How does a small protein grip a site that offers an exposed strand edge, lined with polar side chains and flanked by hydrophobic ones? It must match the backbone's hydrogen bonds while covering the nonpolar surface nearby. The target here is a transcriptional repressor from Phycisphaerales, possibly a single domain of it. All structures and binding effects described are model predictions, and experiments might show something different.

Target sequence: MRIDYHNHMAQRSRYTDEILRVVSDAGRPVSVDEIRDALRESGVGTATVYRVVNNCVEGGKLKKVELPNAAARFEPADLPHHHHFECDSCRKVYDVPGCAQGVADLAPEGFEVSQHEILLKGTCPECQEASV

Starting minibinder sequence: QGYRLVPIPLEITLRLRLTLKGEYDDAERDRRLRAAAAVAAERARRMVSRAFGQPIPGTYTYEPDGNDVTVNVVFKFRILRRVPR

Structure prediction before any mutation:
């Protein structure tokens, strides 16, 4: 006879794997709410998703994408260098492949560019079609 | 018929971390970091203007941290998109 208490611990392990799969399959950075919504039939709560994604960031499996005045997004840590677009209407974030040529040349003599990030914001095509 | 042109707002935020080479006293370091932020922001403005084929004004802020400065340059502008009638 198995102990039902350990059944809860196994479901928490499956939430970790399920959450990583949702993030990987999304093809773009996703929020905690988007992850929870993708797993709505499992009954996973926001607090659990938040804890799992933060643990995965600390463990190097996910990268946290910080946004000005908006909830963070999460994506696989092993993606090639890229930038992000945030839709002002639906709040979805998308990857923008590549890097701007000449970013190193932005630094004046005596300096180097040690990090850079580019965030584009606008209205995605779907939201433009829905607006007047 | 064909298409009409619709202005679409676009915002670009460029975040740069610049690292000063060498050692300077606090006053000279602070002066160099401040000047570097201004130069980087103007160069970024030119780069973005070239990329979009139009003059694009920008604003910037900077935050010094030791020998580093983080420069945030923000561009808010409109582009024309072709949409079907």
């Amino acid at each position: 006879m198995r102990i039902d208490y350990h059944n809860h611990m196994a479901q928490r392990s499956r939430y970790t794997d399920e959450i990583l799969r949702v993030v990987s399959d999304a093809g773009r950075p996703v929020s905690v709410d988007e992850i929870r919504d993708a797993l709505r039939e499992s009954g996973v709560g926001t607090a659990t998703v938040y804890r799992v994604v933060n643990n995965c960031v600390e463990g190097g499996k996910l990268k946290k994408v910080e946004l000005p005045n908006a909830a963070a997004r999460f994506e696989p840590a092993d993606l090639p260098h890229h930038h992000h677009f945030e839709c002002d209407s639906c709040r979805k974030v998308y990857d923008v492949p590549g890097c701007a040529q000449g970013v190193a040349d932005l630094a004046p003599e005596g300096f180097e560019v040690s990090q850079h990030e580019i965030l584009l914001k606008g209205t995605c095509p779907e939201c433009q079609e829905a607006s007047v | 018929q064909g298409y009409r042109l619709v202005p679409i707002p676009l915002e670009i935020t460029l975040r740069l971390r610049l690292t000063l080479k060498g050692e300077y006293d606090d006053a000279e370091r602070d002066r160099r970091l401040r000047a570097a932020a201004a130069v980087a922001a103007e160069r970024a403005r030119r780069m973005v203007s070239r990329a979009f084929g139009q003059p694009i004004p920008g604003t910037y802020t900077y935050e010094p941290d030791g020998n580093d400065v983080t420069v945030n340059v923000v561009f808010k502008f409109r582009i024309l998109r072709r949409v079907p009638r």

The binder's first strand pairs with the target's backbone between Gly110 and Lys121, and its helix lies over target Leu106, Pro108 and Phe111. Each design adds mutations to the template, the best binder so far, which is initially the starting sequence. Mutations are always in the binder.

Q: What happens with Ile12Val, Leu20Met and Ala36Leu?

A: The design ranks worse and is set aside. On the binder's strand, Val12 settles against target Leu120, which isoleucine only grazed, and Met20 keeps the contact with target Phe111. In the helix, Leu36 meets target Pro108 and Phe111 as alanine did, but binder Arg32 loses Phe111. The larger leucine may crowd this patch.

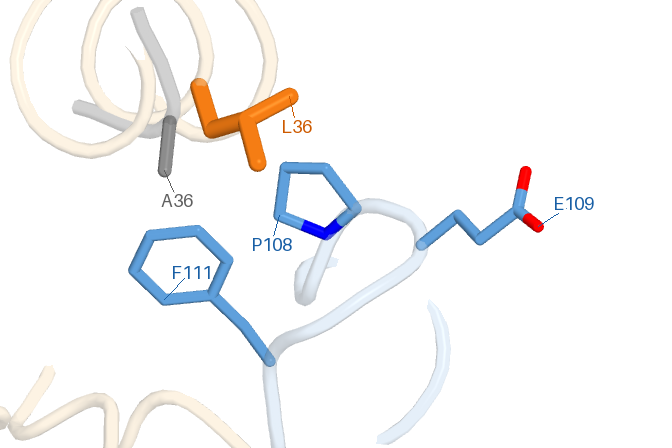
Ala36Leu beside target Pro108, Glu109 and Phe111, with the old side chain gray, the new one orange and target residues blue. Only one of the repeated predictions is pictured each time, with dashes for its possible hydrogen bonds; the discussion ignores those that don't recur across predictions.

Q: How do Leu10Met, Arg32Met and Leu33His fare?

A: Predicted affinity is about unchanged, and the template stays. Strand position 10 remains marginal to the interface. Helix residues Met32 and His33 both rest on target Phe111, like their predecessors, and binder Leu18 joins them. This side of the ring seems to accept varied partners.

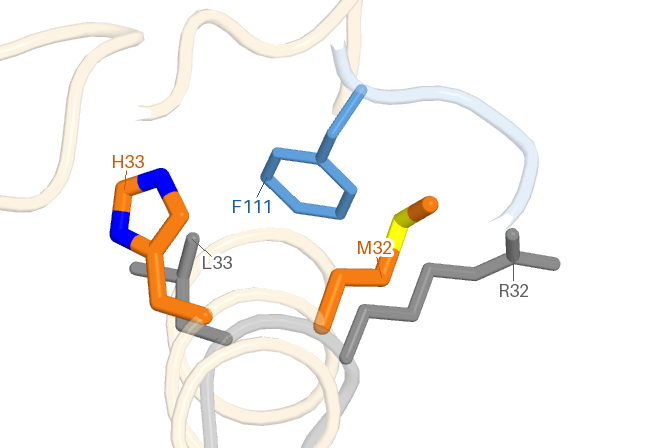
Arg32Met and Leu33His with target Phe111.

Q: What is the effect of Leu14Tyr, Val39Ile and Ala44Phe?

A: They are expected to hurt, so none is kept. Strand residue Leu14 lay against target Ile118; tyrosine also reaches Leu106, His116 and Glu117 and hydrogen-bonds to His116. In the helix, Ile39 stays on target Pro108 and Phe44 on Leu106, while binder Arg32 loses Phe111. The extra bulk may fit poorly despite the added contacts.

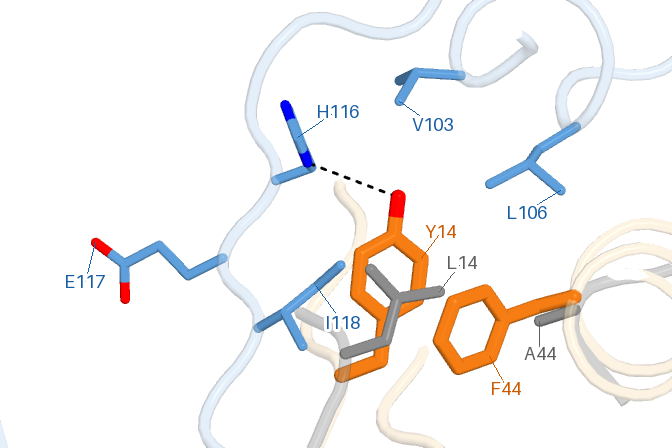
Leu14Tyr and Ala44Phe with target Val103, Leu106, His116, Glu117 and Ile118.

Q: What about Pro9Val, Ala40Lys and Arg81Val?

A: Predicted affinity falls sharply, and the design is dropped. The model cannot place this binder reliably, so its contacts are unknown. In the template, Pro9 skims target Lys121 and Gly122, helix residue Ala40 skims Leu106, and Arg81 on the third strand hydrogen-bonds to Gln128. Valine cannot make that side-chain bond, and lysine may be unwelcome beside a leucine.

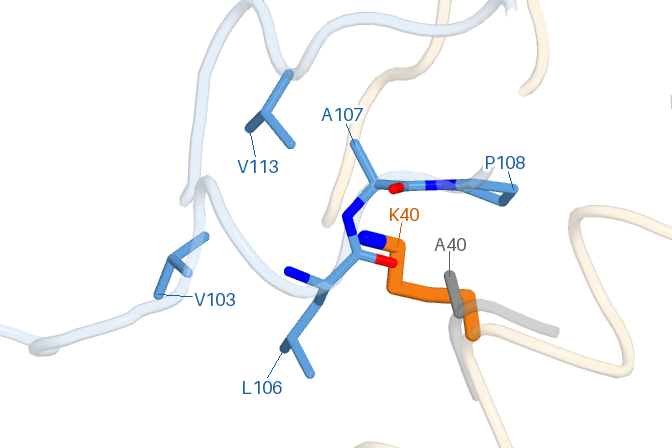
The Ala40Lys site with target Val103, Leu106, Ala107, Pro108 and Val113.

Q: How does a design with Pro9Glu, Ala36Asp and Ala40Leu compare?

A: It is expected to be a weaker binder, and the template stands. Glu9 stays peripheral, while Leu40 presses on target Leu106 and Pro108. Asp36 keeps alanine's neighbors but puts a charge against nonpolar target Pro108 and Phe111, which is probably costly. Binder Lys21 gains a salt bridge to target Glu112, but binder Thr19 loses its hydrogen bond to Ser114.

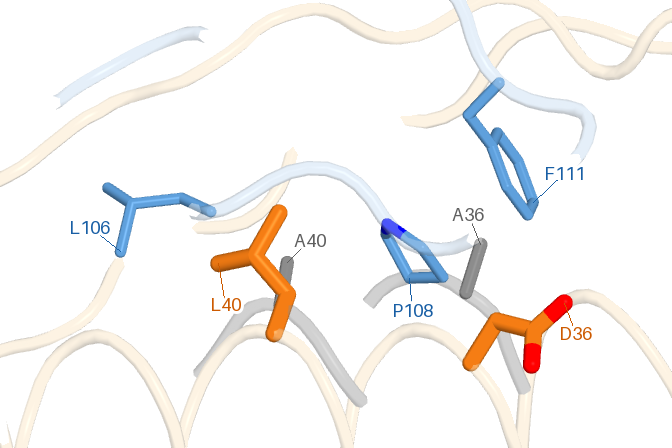
Ala36Asp and Ala40Leu with target Leu106, Pro108 and Phe111.

Q: What follows from Pro9Gly, Leu10Ile and Leu16Phe?

A: The design ranks far worse and is discarded. Gly9 and Ile10 only brush the target. In mid-strand, Phe16 keeps leucine's contact with target Leu106 and adds His116, but binder Leu18, Arg32 and Ala44 lose target Val113, Phe111 and Leu106, respectively. The ring may wedge the surfaces apart, and glycine may loosen the strand.

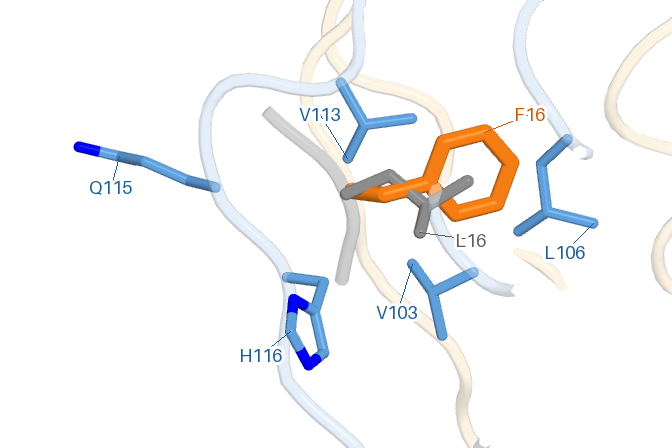
Leu16Phe with target Val103, Leu106, Val113, Gln115 and His116.

Q: What do the helix mutations Leu33Ala, Ala44Leu and Met47Gly do?

A: Predicted affinity decreases, so the template is retained. Ala33 hardly reaches target Phe111, which leucine covered. Leu44 touches target Leu106 as alanine did, but Gly47 gives up methionine's hold on that residue. Lost nonpolar coverage and glycine's poor fit to helices are plausible causes.

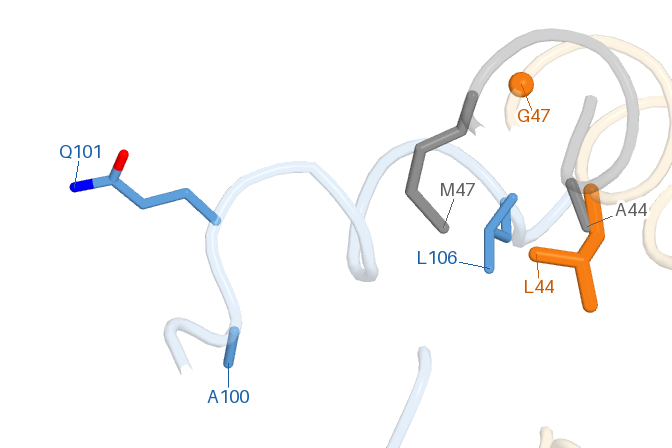
Ala44Leu and Met47Gly with target Ala100, Gln101 and Leu106.

Q: What comes of Ile8Phe, Arg17Tyr and Leu20Arg on the first strand?

A: Predicted affinity rises, and this design becomes the template. Ile8 only grazed target Gln128, whereas Phe8 lies against both Thr123 and Gln128. Tyr17 preserves the backbone bonds to target Ser114 and Gln115 and extends its contact to Glu117. Arg20 stays on target Phe111, now joined by binder Leu18 and Lys21. Broad rings may suit these polar surfaces, and arginine can pair favorably with an aromatic face, but the individual contributions cannot be separated.

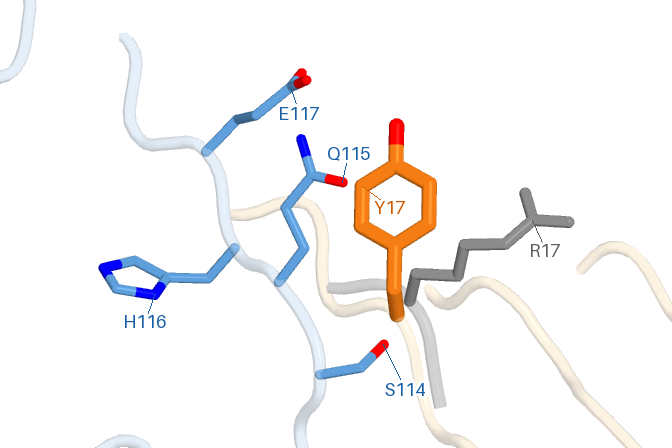
Arg17Tyr with target Ser114, Gln115, His116 and Glu117.

Q: How does the template respond to Thr19Glu, Ala40Arg and Met47Gln?

A: These mutations are expected to hurt considerably and are left behind. Strand residue Glu19 loses threonine's hydrogen bond to target Ser114 and sits near Glu112, where like charges probably repel. Arg40 bonds to the backbone of target Gly102, but Gln47 lets go of Leu106. The binder's helix also loses contacts, from Ala36 to target Phe111 and from Val39 to Pro108.

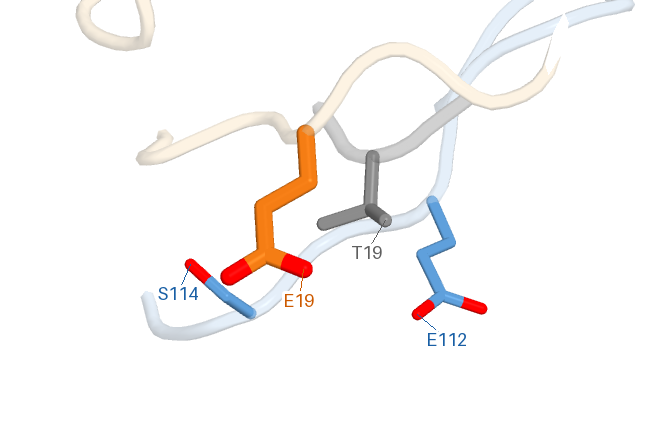
Thr19Glu with target Glu112 and Ser114.

Q: Where do Arg4Tyr, Arg15Lys and Phe52Tyr lead?

A: The design ranks better and takes over as the template. Tyr4, early in the first strand, rests on target Val132, which arginine scarcely met. Lys15 keeps arginine's backbone bond and contact with target Glu117, and helix residue Tyr52 just reaches Leu120. Elsewhere, binder Tyr17 hydrogen-bonds to target Glu117, Leu10 meets Leu120, and Val83 meets Gln128, although Arg81 loses its bond to Gln128. The benefit may come from several small adjustments.

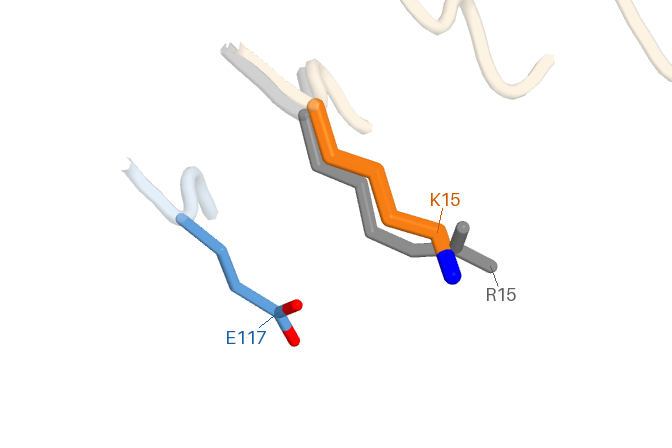
Arg15Lys with target Glu117.

Q: What happens with Tyr17Ala, Arg20Tyr and Arg81Lys?

A: A much weaker binder is expected, so the template holds. Ala17 keeps the backbone pairing but loses tyrosine's contact and hydrogen bond with target Glu117, and binder Lys15 loses side-chain contact there too. Tyr20 still meets target Phe111, while the shorter Lys81 only skims Gln128. Backbone pairing alone apparently does not make up for these losses.

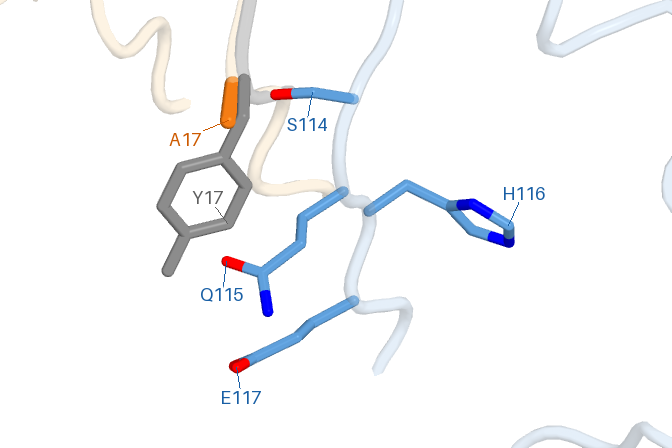
Tyr17Ala with target Ser114, Gln115, His116 and Glu117.

Q: How do Arg20Gly, Arg81Met and Pro84Ile turn out?

A: Predicted affinity decreases greatly, and none is adopted. Gly20 has no side chain to cover target Phe111, and binder Lys21 loses its close fit against Gly110 and Phe111. On the third strand, Met81 shifts from target Gln128 to Pro125, and Ile84 abandons proline's contact with Glu129. Both ends of the interface appear to loosen, despite new contacts from binder Phe8 and Leu10.

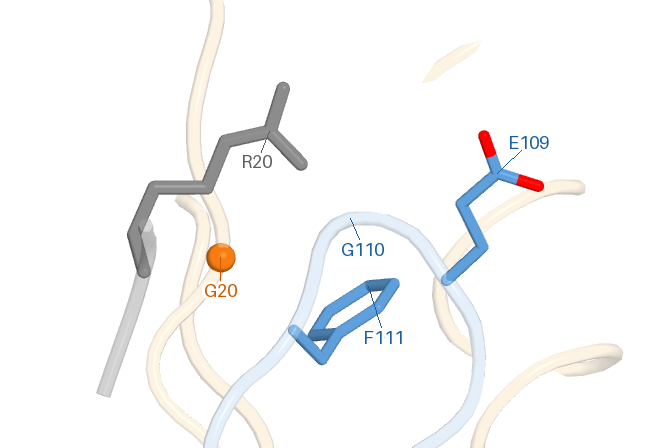
Arg20Gly with target Glu109, Gly110 and Phe111.

Q: What if Lys15Arg, Tyr17Arg and Arg20Leu restore the starting residues?

A: The design ranks far worse, and the template is unchanged. Backbone bonds persist, but neither Arg15 nor Arg17 lies closely against target Glu117, despite their complementary charge. Leu20 still touches target Phe111, though binder Leu18 and Lys21 no longer do. This suggests that the template's side chains fit better as a group.

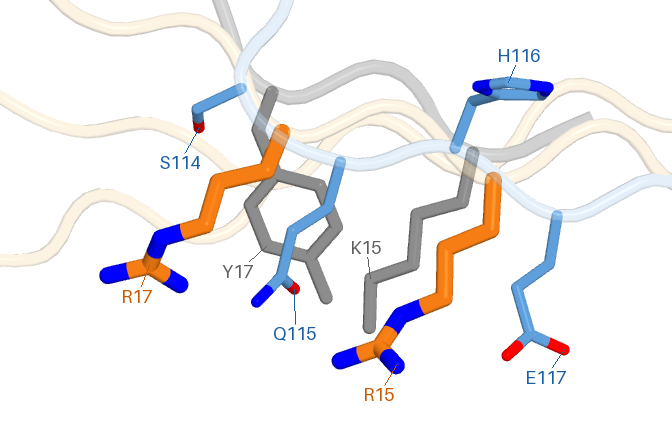
Tyr17Arg and Lys15Arg with target Ser114, Gln115, His116 and Glu117.

Q: What is the result of Glu11Met, Arg20Leu and Pro84Arg?

A: Predicted affinity falls, so these are not carried forward. Strand residue Met11 keeps the backbone bond and contact with target Lys121, but removes a negative charge beside that lysine. Leu20 stays on target Phe111, which binder Leu18 again loses. Arg84 only brushes target Glu129, where proline sat closely, and binder Thr19 loses its bond to Ser114. Any of these could contribute.

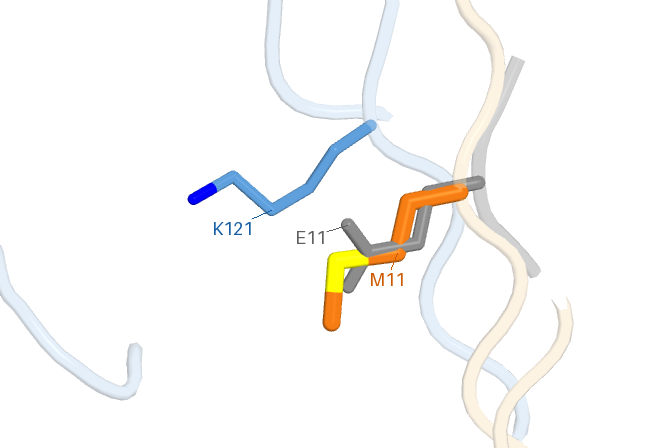
Glu11Met with target Lys121.

Q: How do Phe8Met, Lys21Arg and Val83Ile affect the design?

A: They are expected to hurt, and the template remains. Met8 keeps target Thr123 and Gln128 as partners. Loop residue Arg21 retains the backbone bond to target Gly110 but fits less closely there. Ile83 loses valine's contacts with target Gln128, Glu129 and Val132, and binder Pro84 leaves Glu129, so detachment of the binder's tail is a plausible cause.

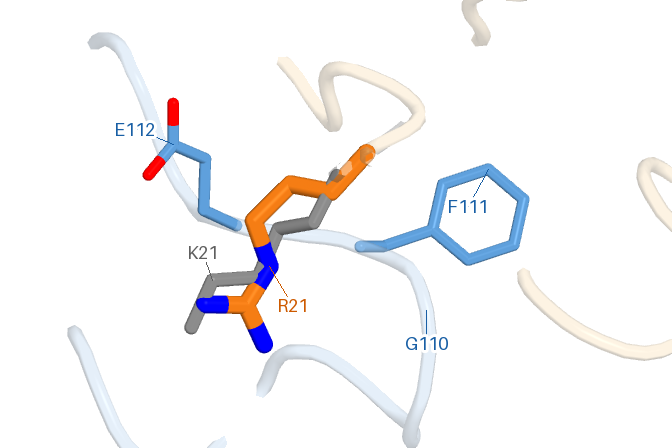
Lys21Arg with target Gly110, Phe111 and Glu112.

Q: What about Phe8Leu, Leu10Ile and Lys15Arg?

A: This is expected to be a far weaker binder and is passed over. Leu8 keeps target Gln128 but loses Thr123, and Ile10 loses Leu120. Arg15 meets target Glu117 just as lysine did. Binder Arg81 regains its bond to target Gln128, but Val83 and Pro84 come away from Glu129. The trouble seems to lie near the target's C-terminal end.

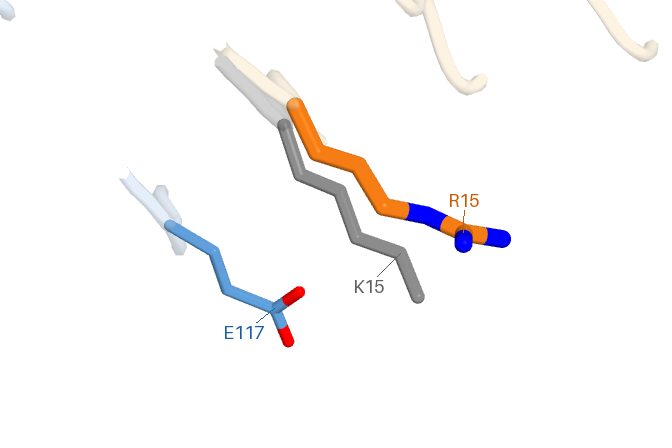
Lys15Arg with target Glu117.

Q: What do Glu11Asp, Leu16Tyr and Leu18Val bring?

A: Predicted affinity drops steeply, leaving the template in place. No reliable binding arrangement emerges, so only the old contacts offer clues. Binder Glu11 lay against target Lys121, Leu16 against Leu106, and Leu18 against Ala107, Phe111 and Val113. Aspartate and valine may fall short of those partners, while tyrosine may be too large.

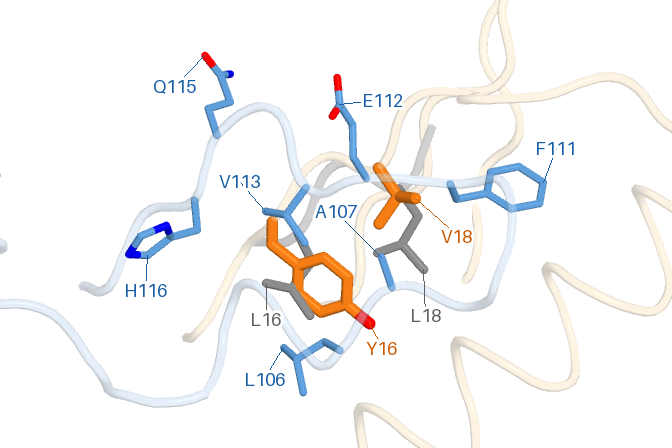
The Leu18Val and Leu16Tyr sites with target Leu106, Ala107, Phe111, Val113 and His116.

Q: What happens with Leu14Arg, Leu18Phe and Arg20Tyr?

A: The design ranks much worse and is not kept. Its position on the target is too uncertain to assign contacts. Arg14 would bring a charge to where leucine met target Ile118, and rings at binder positions 18 and 20 might compete for room around target Phe111.

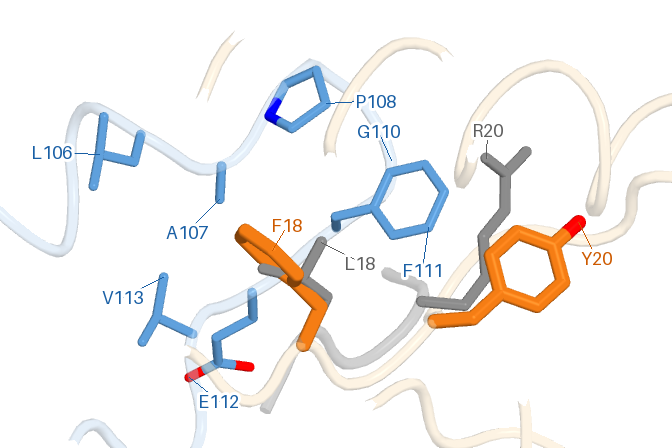
The Leu18Phe and Arg20Tyr sites with target Leu106, Ala107, Pro108, Phe111 and Val113.

The best design overall carries Arg4Tyr, Ile8Phe, Arg15Lys, Arg17Tyr, Leu20Arg and Phe52Tyr. It ranks far better than the start, and its interface is predicted with confidence.

Final sequence: QGYYLVPFPLEITLKLYLTRKGEYDDAERDRRLRAAAAVAAERARRMVSRAYGQPIPGTYTYEPDGNDVTVNVVFKFRILRRVPR

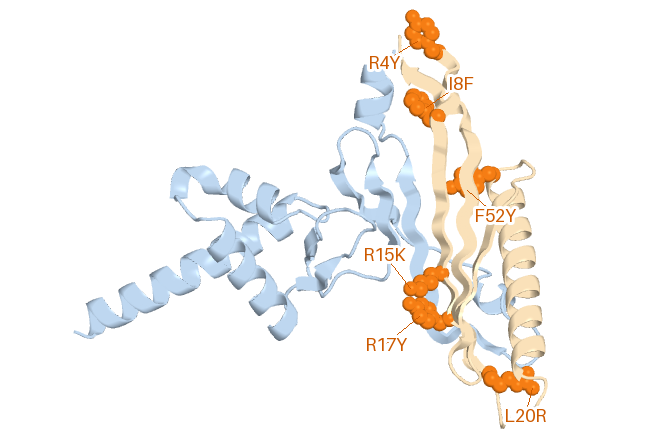
The final complex, with the target pale blue, the binder pale orange and side chains that differ from the start as orange spheres.

Because mutations came in groups, preferences at single positions are inferences. The predictions favor a binder strand that pairs with the target's backbone through positions 11, 13, 15, 17 and 19, continuing to loop residue 21. On its polar face, they favor Glu11 beside target Lys121, Lys15 and Tyr17 against Glu117, and a small hydrogen-bonding Thr19 at Ser114. On its nonpolar face, leucines at 14, 16 and 18 cover target Ile118, Leu106 and Val113, while Arg20 lies on Phe111.

In the binder's helix, the predictions favor small residues at 36, 40 and 44, Arg43 bonding to the target's backbone, and a long nonpolar Met47 on target Leu106. Positions 32 and 33 allow some variety. Near the target's C-terminus, aromatic residues at binder positions 4 and 8 work alongside Leu10, Arg81, Val83 and Pro84. The changes to avoid are extra bulk in the nonpolar center, charges against its hydrophobic residues, an acid beside target Glu112, and trimming the side chains that cover target Phe111, Leu106 or Glu117.